Client: The target is a glutaredoxin from Ascomycota: MTMLPICLLSTEVKAAIDKAVASAPVVLFMKGTPETPQCGFSRASIQILGLQGVDPKKFTAFNVLEDPELRQGIKEYSDWPTIPQLYVEKEFIGGCDILMSMHQNGELAKLLAEKGVLVTGEPETEK

The starting antibody Fv is: VH: QVQLVQSGAEVKKPGSSVKVSCKASGGIFRKALIGWVRQAPGQGLEWMGVILPLLGATDYPQRFQGRVTITADESTATAYMELRSLRSDDTAVYYCARRLRRGGRHTGFGYWGQGTLVTVSS VL: DIQMTQSPSSLSASVGDRVTITCRASDMILRNLNWYQHKPGEAPKLLIYSASNLHTGVPSRFSGSGSGTDFTLTINNLQPEDFATYYCQQSELDEISFGGGTKVEIK

Predicted starting complex, target first:
């Protein structure tokens, strides 16, 4: 096997992404911000996380439109060519259509509960 | 087998709108990614937008933003593309397409409608 | 937007020939590249997805290769039904784009 044909990601960019995915238990790389999503699939992903009740203190989003190196680097990092991308405890979970599927079949709720990232004790005040 | 059947040809005047339907049979509609593509005479394929019906998530190329609306009706398994403020250069064959649902990473659009000719003439 | 540049824009070939069509992305797309065949009066048909995966029912004389920005569609042993226009396509969902097409004509 040749070492170069599969490694396009710089060491510095990889280290920055390692740090980013470790910055919170739930990390979303998206187009725009949670307050101002810049594409419909990023918006849908934020909406799903909100419906699931993800604890805001355990969540961080990164806007790839502000950083072209991040946008390209995160695709190589996950070997997933589209945005958004969800990570839970450093593990790549998927993009928007995977999140929507897991939301519908209950697998996302199960995963997030098992990881302890949901808001607890206040179900009627959360949306 | 998944089939996509589109509405029939239409003749329109400039300034009007057109709404083309795409009825899916077979497969699970609400989890499908549905896209719209057109081809004007003598031109290549041009992407117009996509919808993921489950949450109504849509995106459009900038050049169509504000003129195109893509919707889906899960109860009838039908997607729609509406193009407003028609111009003569909107004359084209319009196709709907569905992404392969469970292929490998980022599969292509494996199912296509038969096409709908929209003619815009003054 | 990611622009896809196909070459050649047209070519002439005979039955039995081997033809090669190239596609270049203006930005890194990994292997997120599909190939379609389009004949007049018919809907496009998916040939290759994810750069090199043959779609169900597509003859094995079709193959795709490449990653990053440079991609190739190869047709071996060209058949009469293969005279068509071929398009590459990248599919980052809100930035989907097609190449300009390559028309393969009978010599």
């Amino acid at each position: 096997m040749t070492m170069l044909p599969i490694c396009l990601l710089s060491t510095e960019v990889k280290a920055a992404i390692d740090k980013a995915v470790a910055s919170a238990p739930v990390v979303l790389f998206m187009k725009g911000t949670p307050e101002t999503p810049q594409c419909g699939f990023s918006r849908a992903s934020i909406q799903i996380l909100g419906l699931q009740g993800v604890d805001p203190k355990k969540f961080t989003a990164f806007n790839v439109l502000e950083d072209p190196e991040l946008r390209q680097g995160i695709k190589e990092y996950s070997d997933w060519p589209t945005i958004p991308q969800l990570y839970v405890e450093k593990e790549f979970i998927g993009g928007c259509d995977i999140l929507m599927s897991m939301h519908q079949n209950g697998e996302l709720a199960k995963l997030l509960a098992e990881k302890g990232v949901l808001v607890t004790g206040e179900p009627e005040t959360e949306k | 087998q998944v089939q996509l059947v589109q509405s029939g040809a239409e003749v329109k005047k400039p300034g009007s709108s057109v709404k083309v339907s795409c009825k899916a049979s077979g497969g699970i509609f609400r989890k499908a990614l549905i896209g719209w593509v057109r081809q004007a005479p003598g031109q290549g394929l041009e992407w117009m937008g996509v919808i993921l019906p489950l949450l109504g998530a849509t995106d459009y190329p900038q050049r169509f933003q504000g003129r195109v609306t893509i919707t889906a009706d899960e109860s009838t398994a039908t997607a729609y593309m509406e193009l407003r403020s028609l111009r003569s250069d909107d004359t084209a064959v319009y196709y709907c397409a569905r992404r392969l649902r469970r292929g490998g990473r980022h599969t292509g659009f494996g199912y296509w409608g038969q096409g709908t000719l929209v003619t815009v003439s003054s | 937007d990611i622009q896809m540049t196909q070459s050649p824009s047209s070519l002439s070939a005979s039955v039995g020939d081997r033809v090669t069509i190239t596609c270049r992305a203006s930005d890194m797309i990994l292997r997120n590249l599909n190939w379609y065949q389009h004949k007049p009066g018919e809907a496009p048909k998916l040939l290759i997805y994810s750069a090199s995966n043959l779609h169900t029912g597509v003859p094995s004389r079709f193959s795709g290769s490449g990653s990053g920005t440079d991609f190739t569609l190869t047709i071996n042993n060209l058949q009469p039904e293969d005279f068509a226009t071929y398009y590459c396509q990248q599919s980052e969902l809100d930035e989907i784009s097609f190449g300009g097409g390559t028309k393969v004509e009978i010599k």

How does it sit?

Consultant: Every pose and outcome here is a prediction from modeled complexes, not a measurement. Numbering is sequential along the target, heavy chain (HC) and light chain (LC); residues without a chain label are the target's.

HC L33, V50 and L52 gather around F41, while HC L54 and L55 cover a helical patch including A44, I48 and M100. LC L30 lies against K75 and the D79–P81 loop. Acidic LC E92, D94 and E95 meet a basic cluster of K31, R71 and K75.

Client: The first step is HC L54→Q + LC L30→I + LC N32→Q. HC L54 touches M100 and Q104, LC L30 the K75–P81 stretch, and LC N32 P81. Is binding lower or higher?

Consultant: Predicted binding is much lower, and no reliable pose emerges. Three packing residues change together, so none can be singled out. The start remains the reference, the best design so far, on which each step builds.

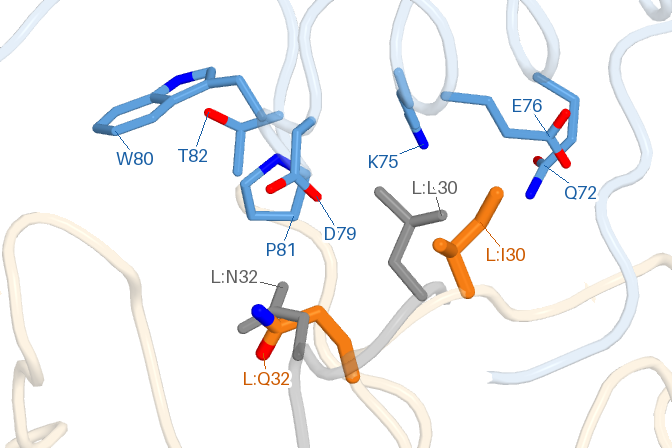
LC L30→I + LC N32→Q near K75, W80 and P81, with old side chains gray, new ones orange and target residues blue. Dashes in these pictures mark polar contacts in a single prediction; the discussion ignores those that don't recur across predictions.

Client: HC T58 grazes G40; LC E92 forms salt bridges with K31, R71 and K75. How does HC T58→H + LC E92→L compare with the reference?

Consultant: It falls far short in predicted affinity, with no dependable pose. Removing a carboxylate from three positive partners is a plausible cause, though the histidine may contribute.

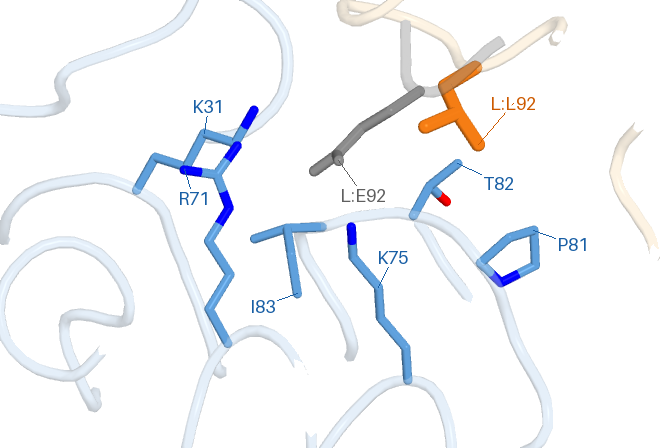
LC E92→L beside K31, R71 and K75.

Client: HC K31 has no lasting target contact. Describe the change in predicted affinity from HC K31→L.

Consultant: It rises, making this the reference. Leucine only brushes M100 and Q104, and some HC L54 and H106 contacts disappear, so the contacts explain little. A nonpolar side chain may simply suit the methionine's surroundings.

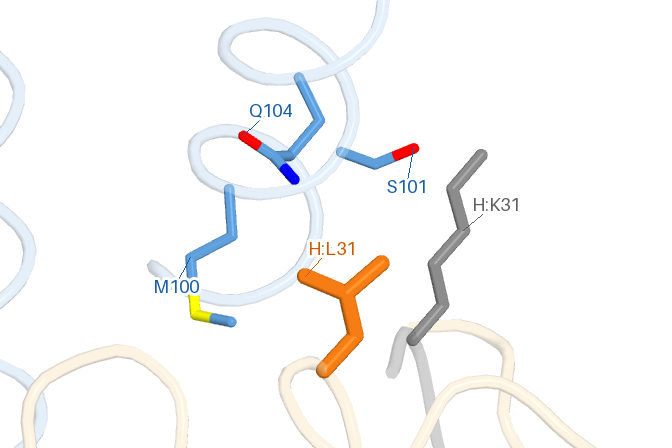
HC K31→L near M100 and Q104.

Client: LC D27 just reaches Q72. Does LC D27→L gain or lose affinity?

Consultant: Neither; predicted affinity is about unchanged. Leucine packs against Q72, apparently to little benefit, so aspartate stays.

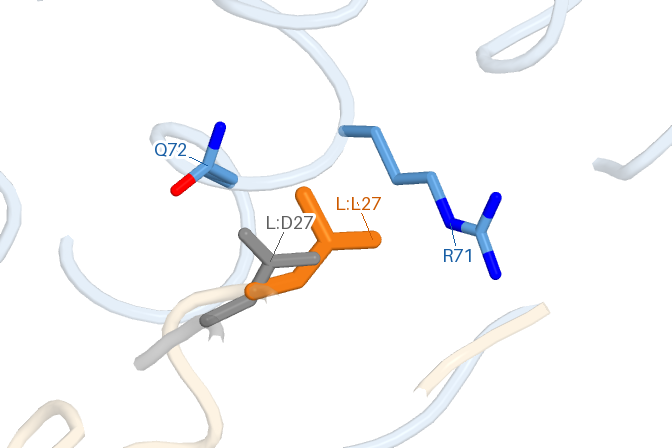
LC D27→L beside R71 and Q72.

Client: At that same aspartate, is binding lower or higher after LC D27→K?

Consultant: Lower, by prediction. Lysine brings positive charge close to R71. Since neutral leucine is tolerated, repulsion is a likelier explanation than losing the acid.

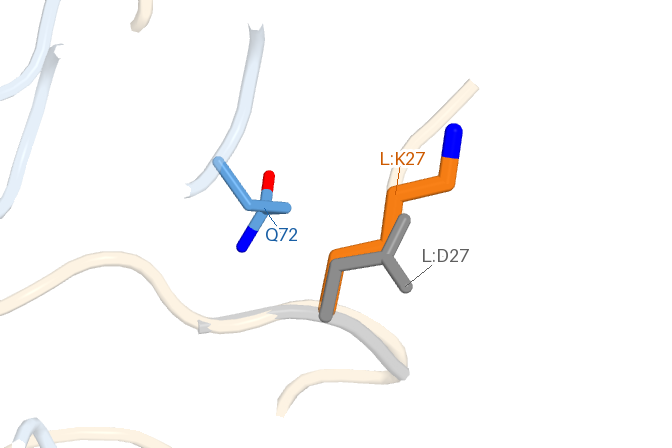
LC D27→K beside Q72.

Client: HC L52 now rests on M100. How does HC L52→V compare?

Consultant: It is predicted to outperform the reference and replaces it. Valine touches both F41 and M100; the shorter, branched side chain probably fits between them more comfortably.

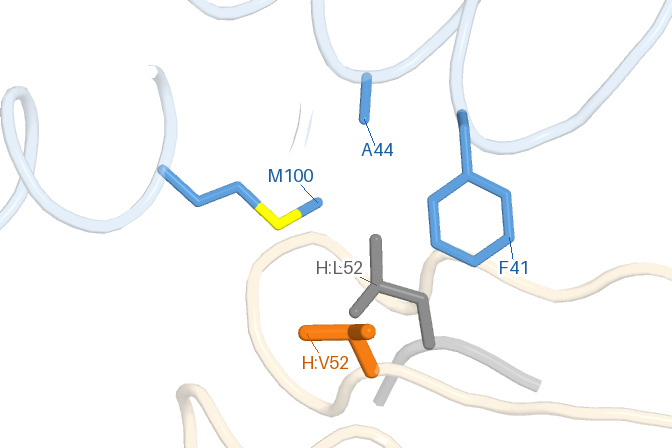
HC L52→V among F41, A44 and M100.

Client: HC R30 touches Q104, and HC L54 touches M100. HC D59 lies against C39 and F41, hydrogen-bonding to the G40 backbone. Describe the effect of HC R30→Y + HC L54→I + HC D59→E.

Consultant: Predicted affinity falls sharply, and the pose is uncertain. The longer glutamate might disrupt that hydrogen bond, but either other mutation could be responsible.

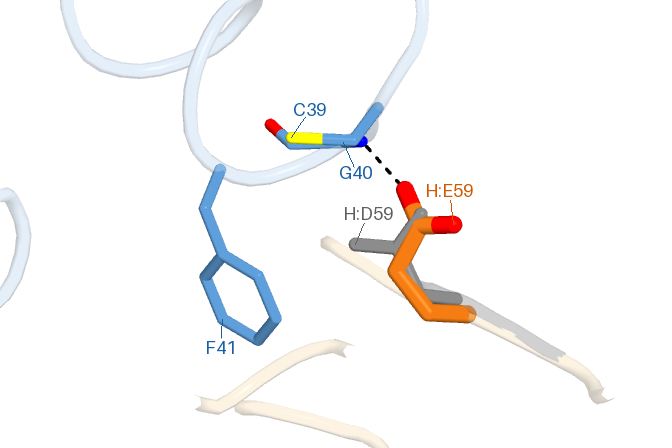
HC D59→E beside C39, G40 and F41.

Client: HC A57 contacts F41, and HC T58 still grazes G40. Does HC A57→I + HC T58→I gain or lose affinity?

Consultant: It gains predicted affinity, and both mutations carry forward. HC I57 spreads across G40, F41, A44 and M100, while HC I58 remains peripheral and HC R30 and L31 lose contacts. Fuller hydrophobic packing at HC 57 is a likely reason, though neither mutation appears alone.

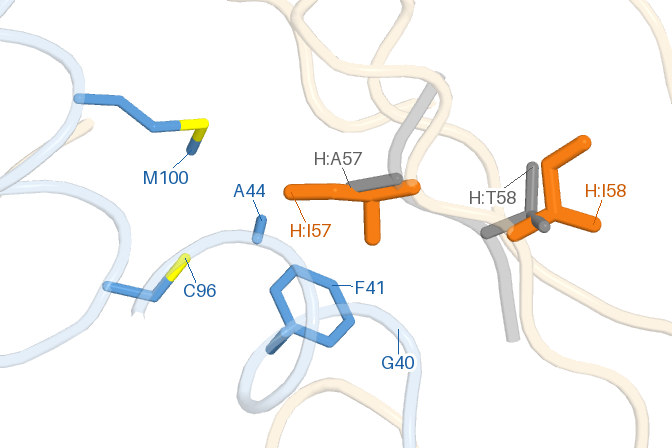
HC A57→I + HC T58→I near G40, F41 and A44.

Client: LC N32 sits against P81. Is binding lower or higher after LC N32→I?

Consultant: Much lower in the prediction. Isoleucine still touches P81, but HC R105 loses its hold on D79 and W80. The small polar asparagine may help arrange neighboring loops in a way isoleucine cannot.

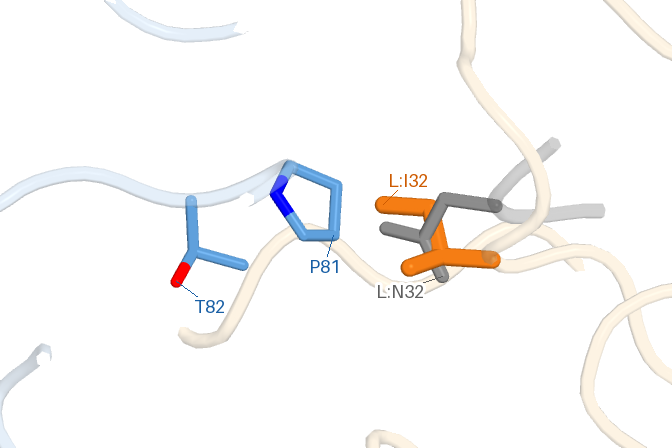
LC N32→I beside P81 and T82.

Client: HC L55 covers A44 and I48. How does HC L55→F compare?

Consultant: It closely matches the reference in predicted affinity and is not kept. Phenylalanine additionally reaches L51, M100 and H103, and its backbone hydrogen-bonds to R43. Leucine may already cover the part that matters.

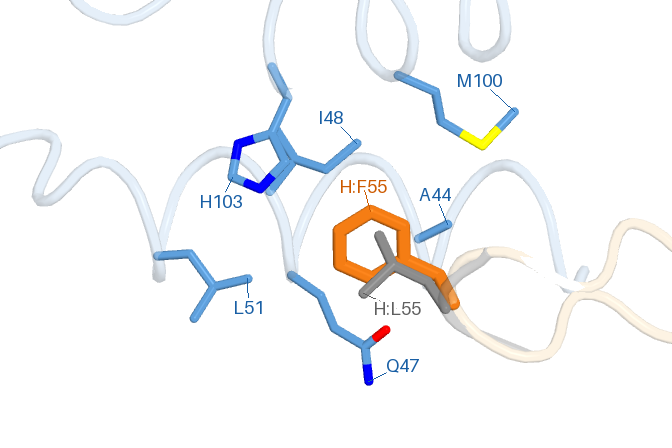
HC L55→F near A44, I48, L51 and H103.

Client: HC H106 no longer has a consistent contact. Describe the effect of HC H106→F.

Consultant: Predicted affinity holds steady, so the reference stands. The ring lies against D97 and M100, with a backbone hydrogen bond to D97, yet these contacts bring no evident gain.

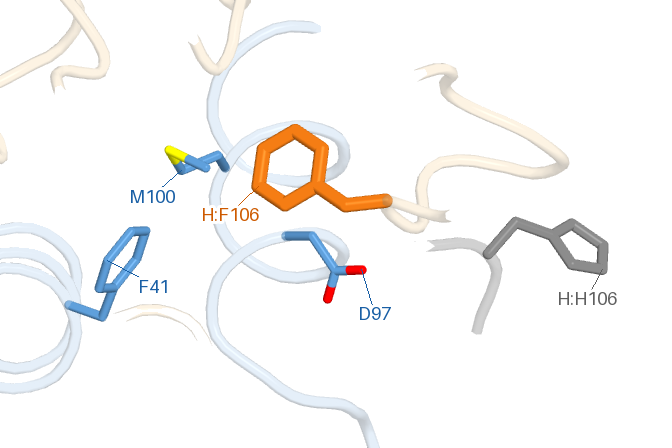
HC H106→F near D97 and M100, with the old binder laid onto the new pose.

Client: HC G56, HC H106 and LC H55 all lack stable target contacts. Does HC G56→D + HC H106→F + LC H55→Y gain or lose affinity?

Consultant: It gains in the prediction, and all three join the reference. HC D56 makes a backbone hydrogen bond to R43, HC F106 repeats its contacts, and LC Y55 stays off the target. At D97, HC R101 gains a hydrogen bond while HC R99 loses its salt bridge. Phenylalanine alone is neutral, so the benefit presumably needs at least one other mutation; an acid near R43 is a reasonable candidate.

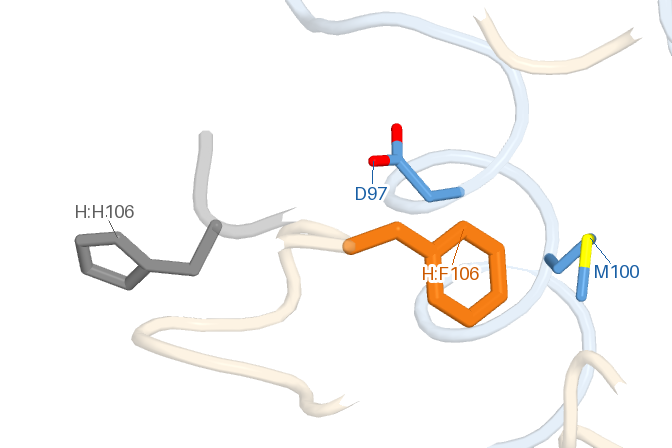
HC H106→F beside D97 and M100.

Client: LC E95 now only skims K31 and R71. Is binding lower or higher after LC E95→S?

Consultant: Neither; predicted binding is essentially the same, and glutamate stays. Serine makes no lasting contact, suggesting that LC E92 and D94 already satisfy the basic cluster.

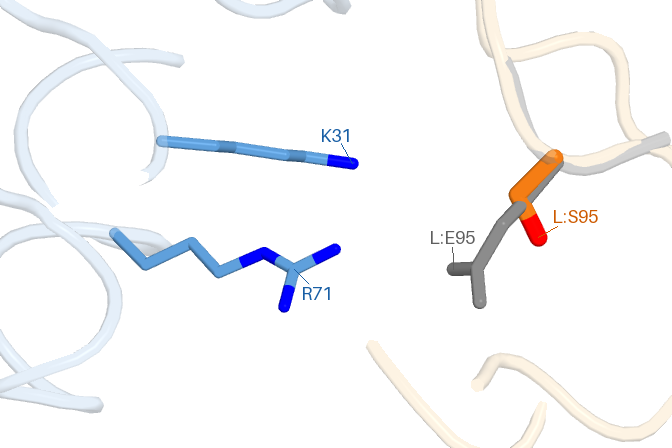
LC E95→S near K31 and R71.

Client: LC N32 touches P81, and LC L93 touches F41 and T82. LC D94 contacts C39 and F41 and forms a salt bridge with K31. How does LC N32→T + LC L93→G + LC D94→E compare?

Consultant: It falls far short in predicted affinity, without a trustworthy pose. Glycine removes a packing side chain, glutamate lengthens the acid, and LC 32 has already proved sensitive. Any could contribute.

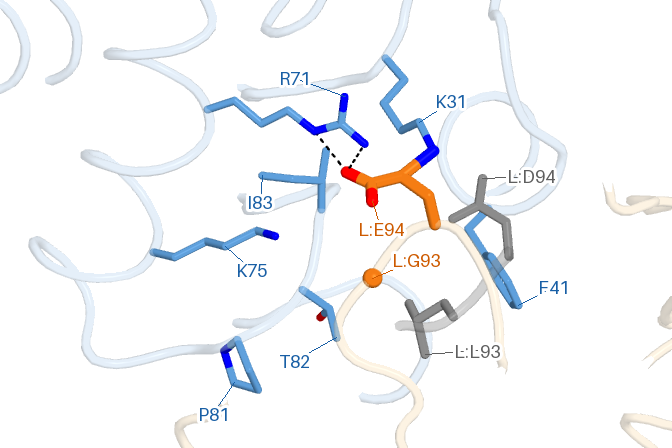
LC L93→G + LC D94→E near K31, F41 and T82.

Client: HC L33 touches F41. HC L55 covers A44 and I48, its backbone now bonded to R43. Describe the effect of HC L33→A + HC L55→F.

Consultant: Predicted affinity holds steady, and neither is kept. Alanine loses F41, while phenylalanine keeps the leucine's contacts and adds L51 and H103. HC L33 may be dispensable, although compensation is possible.

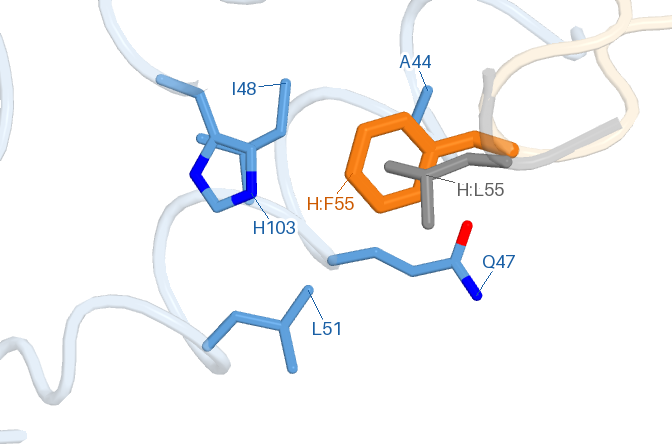
HC L55→F near A44, I48 and L51.

Client: With HC L55 still on A44 and I48, does HC L55→T gain or lose affinity?

Consultant: It loses predicted affinity. Threonine gives up A44, I48 and the R43 bond, only brushing M100, and salt bridges regained by HC R99 and R105 do not compensate. Since leucine and phenylalanine both serve, this patch seems to need a sizable hydrophobe.

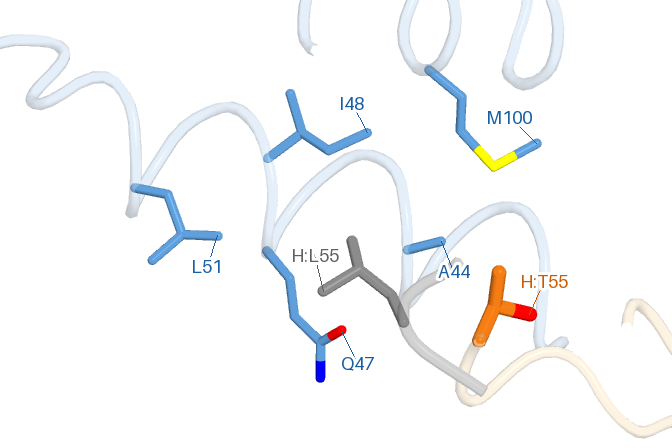
HC L55→T near A44, I48 and M100.

Client: Which design is best overall?

Consultant: The reference from step 12: VH: QVQLVQSGAEVKKPGSSVKVSCKASGGIFRLALIGWVRQAPGQGLEWMGVIVPLLDIIDYPQRFQGRVTITADESTATAYMELRSLRSDDTAVYYCARRLRRGGRFTGFGYWGQGTLVTVSS VL: DIQMTQSPSSLSASVGDRVTITCRASDMILRNLNWYQHKPGEAPKLLIYSASNLYTGVPSRFSGSGSGTDFTLTINNLQPEDFATYYCQQSELDEISFGGGTKVEIK

It carries HC K31→L + HC L52→V + HC G56→D + HC A57→I + HC T58→I + HC H106→F + LC H55→Y. Its predicted binding is far better than the start's, with a confidently modeled interface.

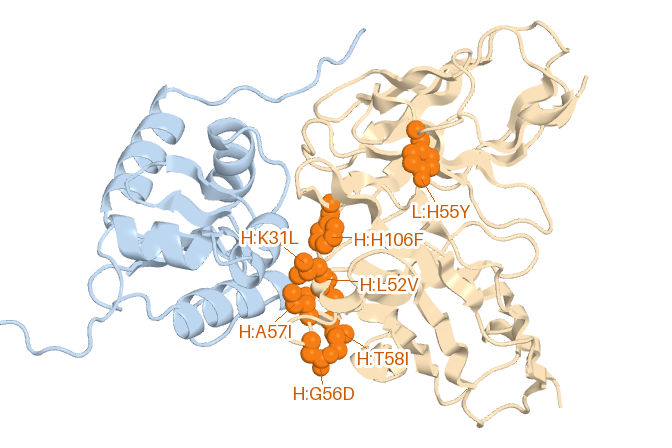
The final complex, target pale blue and binder pale orange, with side chains that differ from the start as orange spheres.

Client: What does this target want from a binder?

Consultant: The predictions favor hydrophobic coverage of F41, A44, I48 and M100: compact valine at HC 52, leucine or phenylalanine at HC 55, leucine at HC 31 and probably isoleucine at HC 57. They also favor keeping asparagine at LC 32, beside P81.

The best model has acids at LC 92 and 94 facing the basic cluster, HC D59 at the G40 backbone, and leucines at HC 54, LC 30 and LC 93. These change only in combinations, so their individual importance is inferred.

The predictions argue against positive charge at LC 27 near R71, isoleucine at LC 32, and a small polar residue at HC 55. Extra contacts alone do not reliably improve predicted affinity.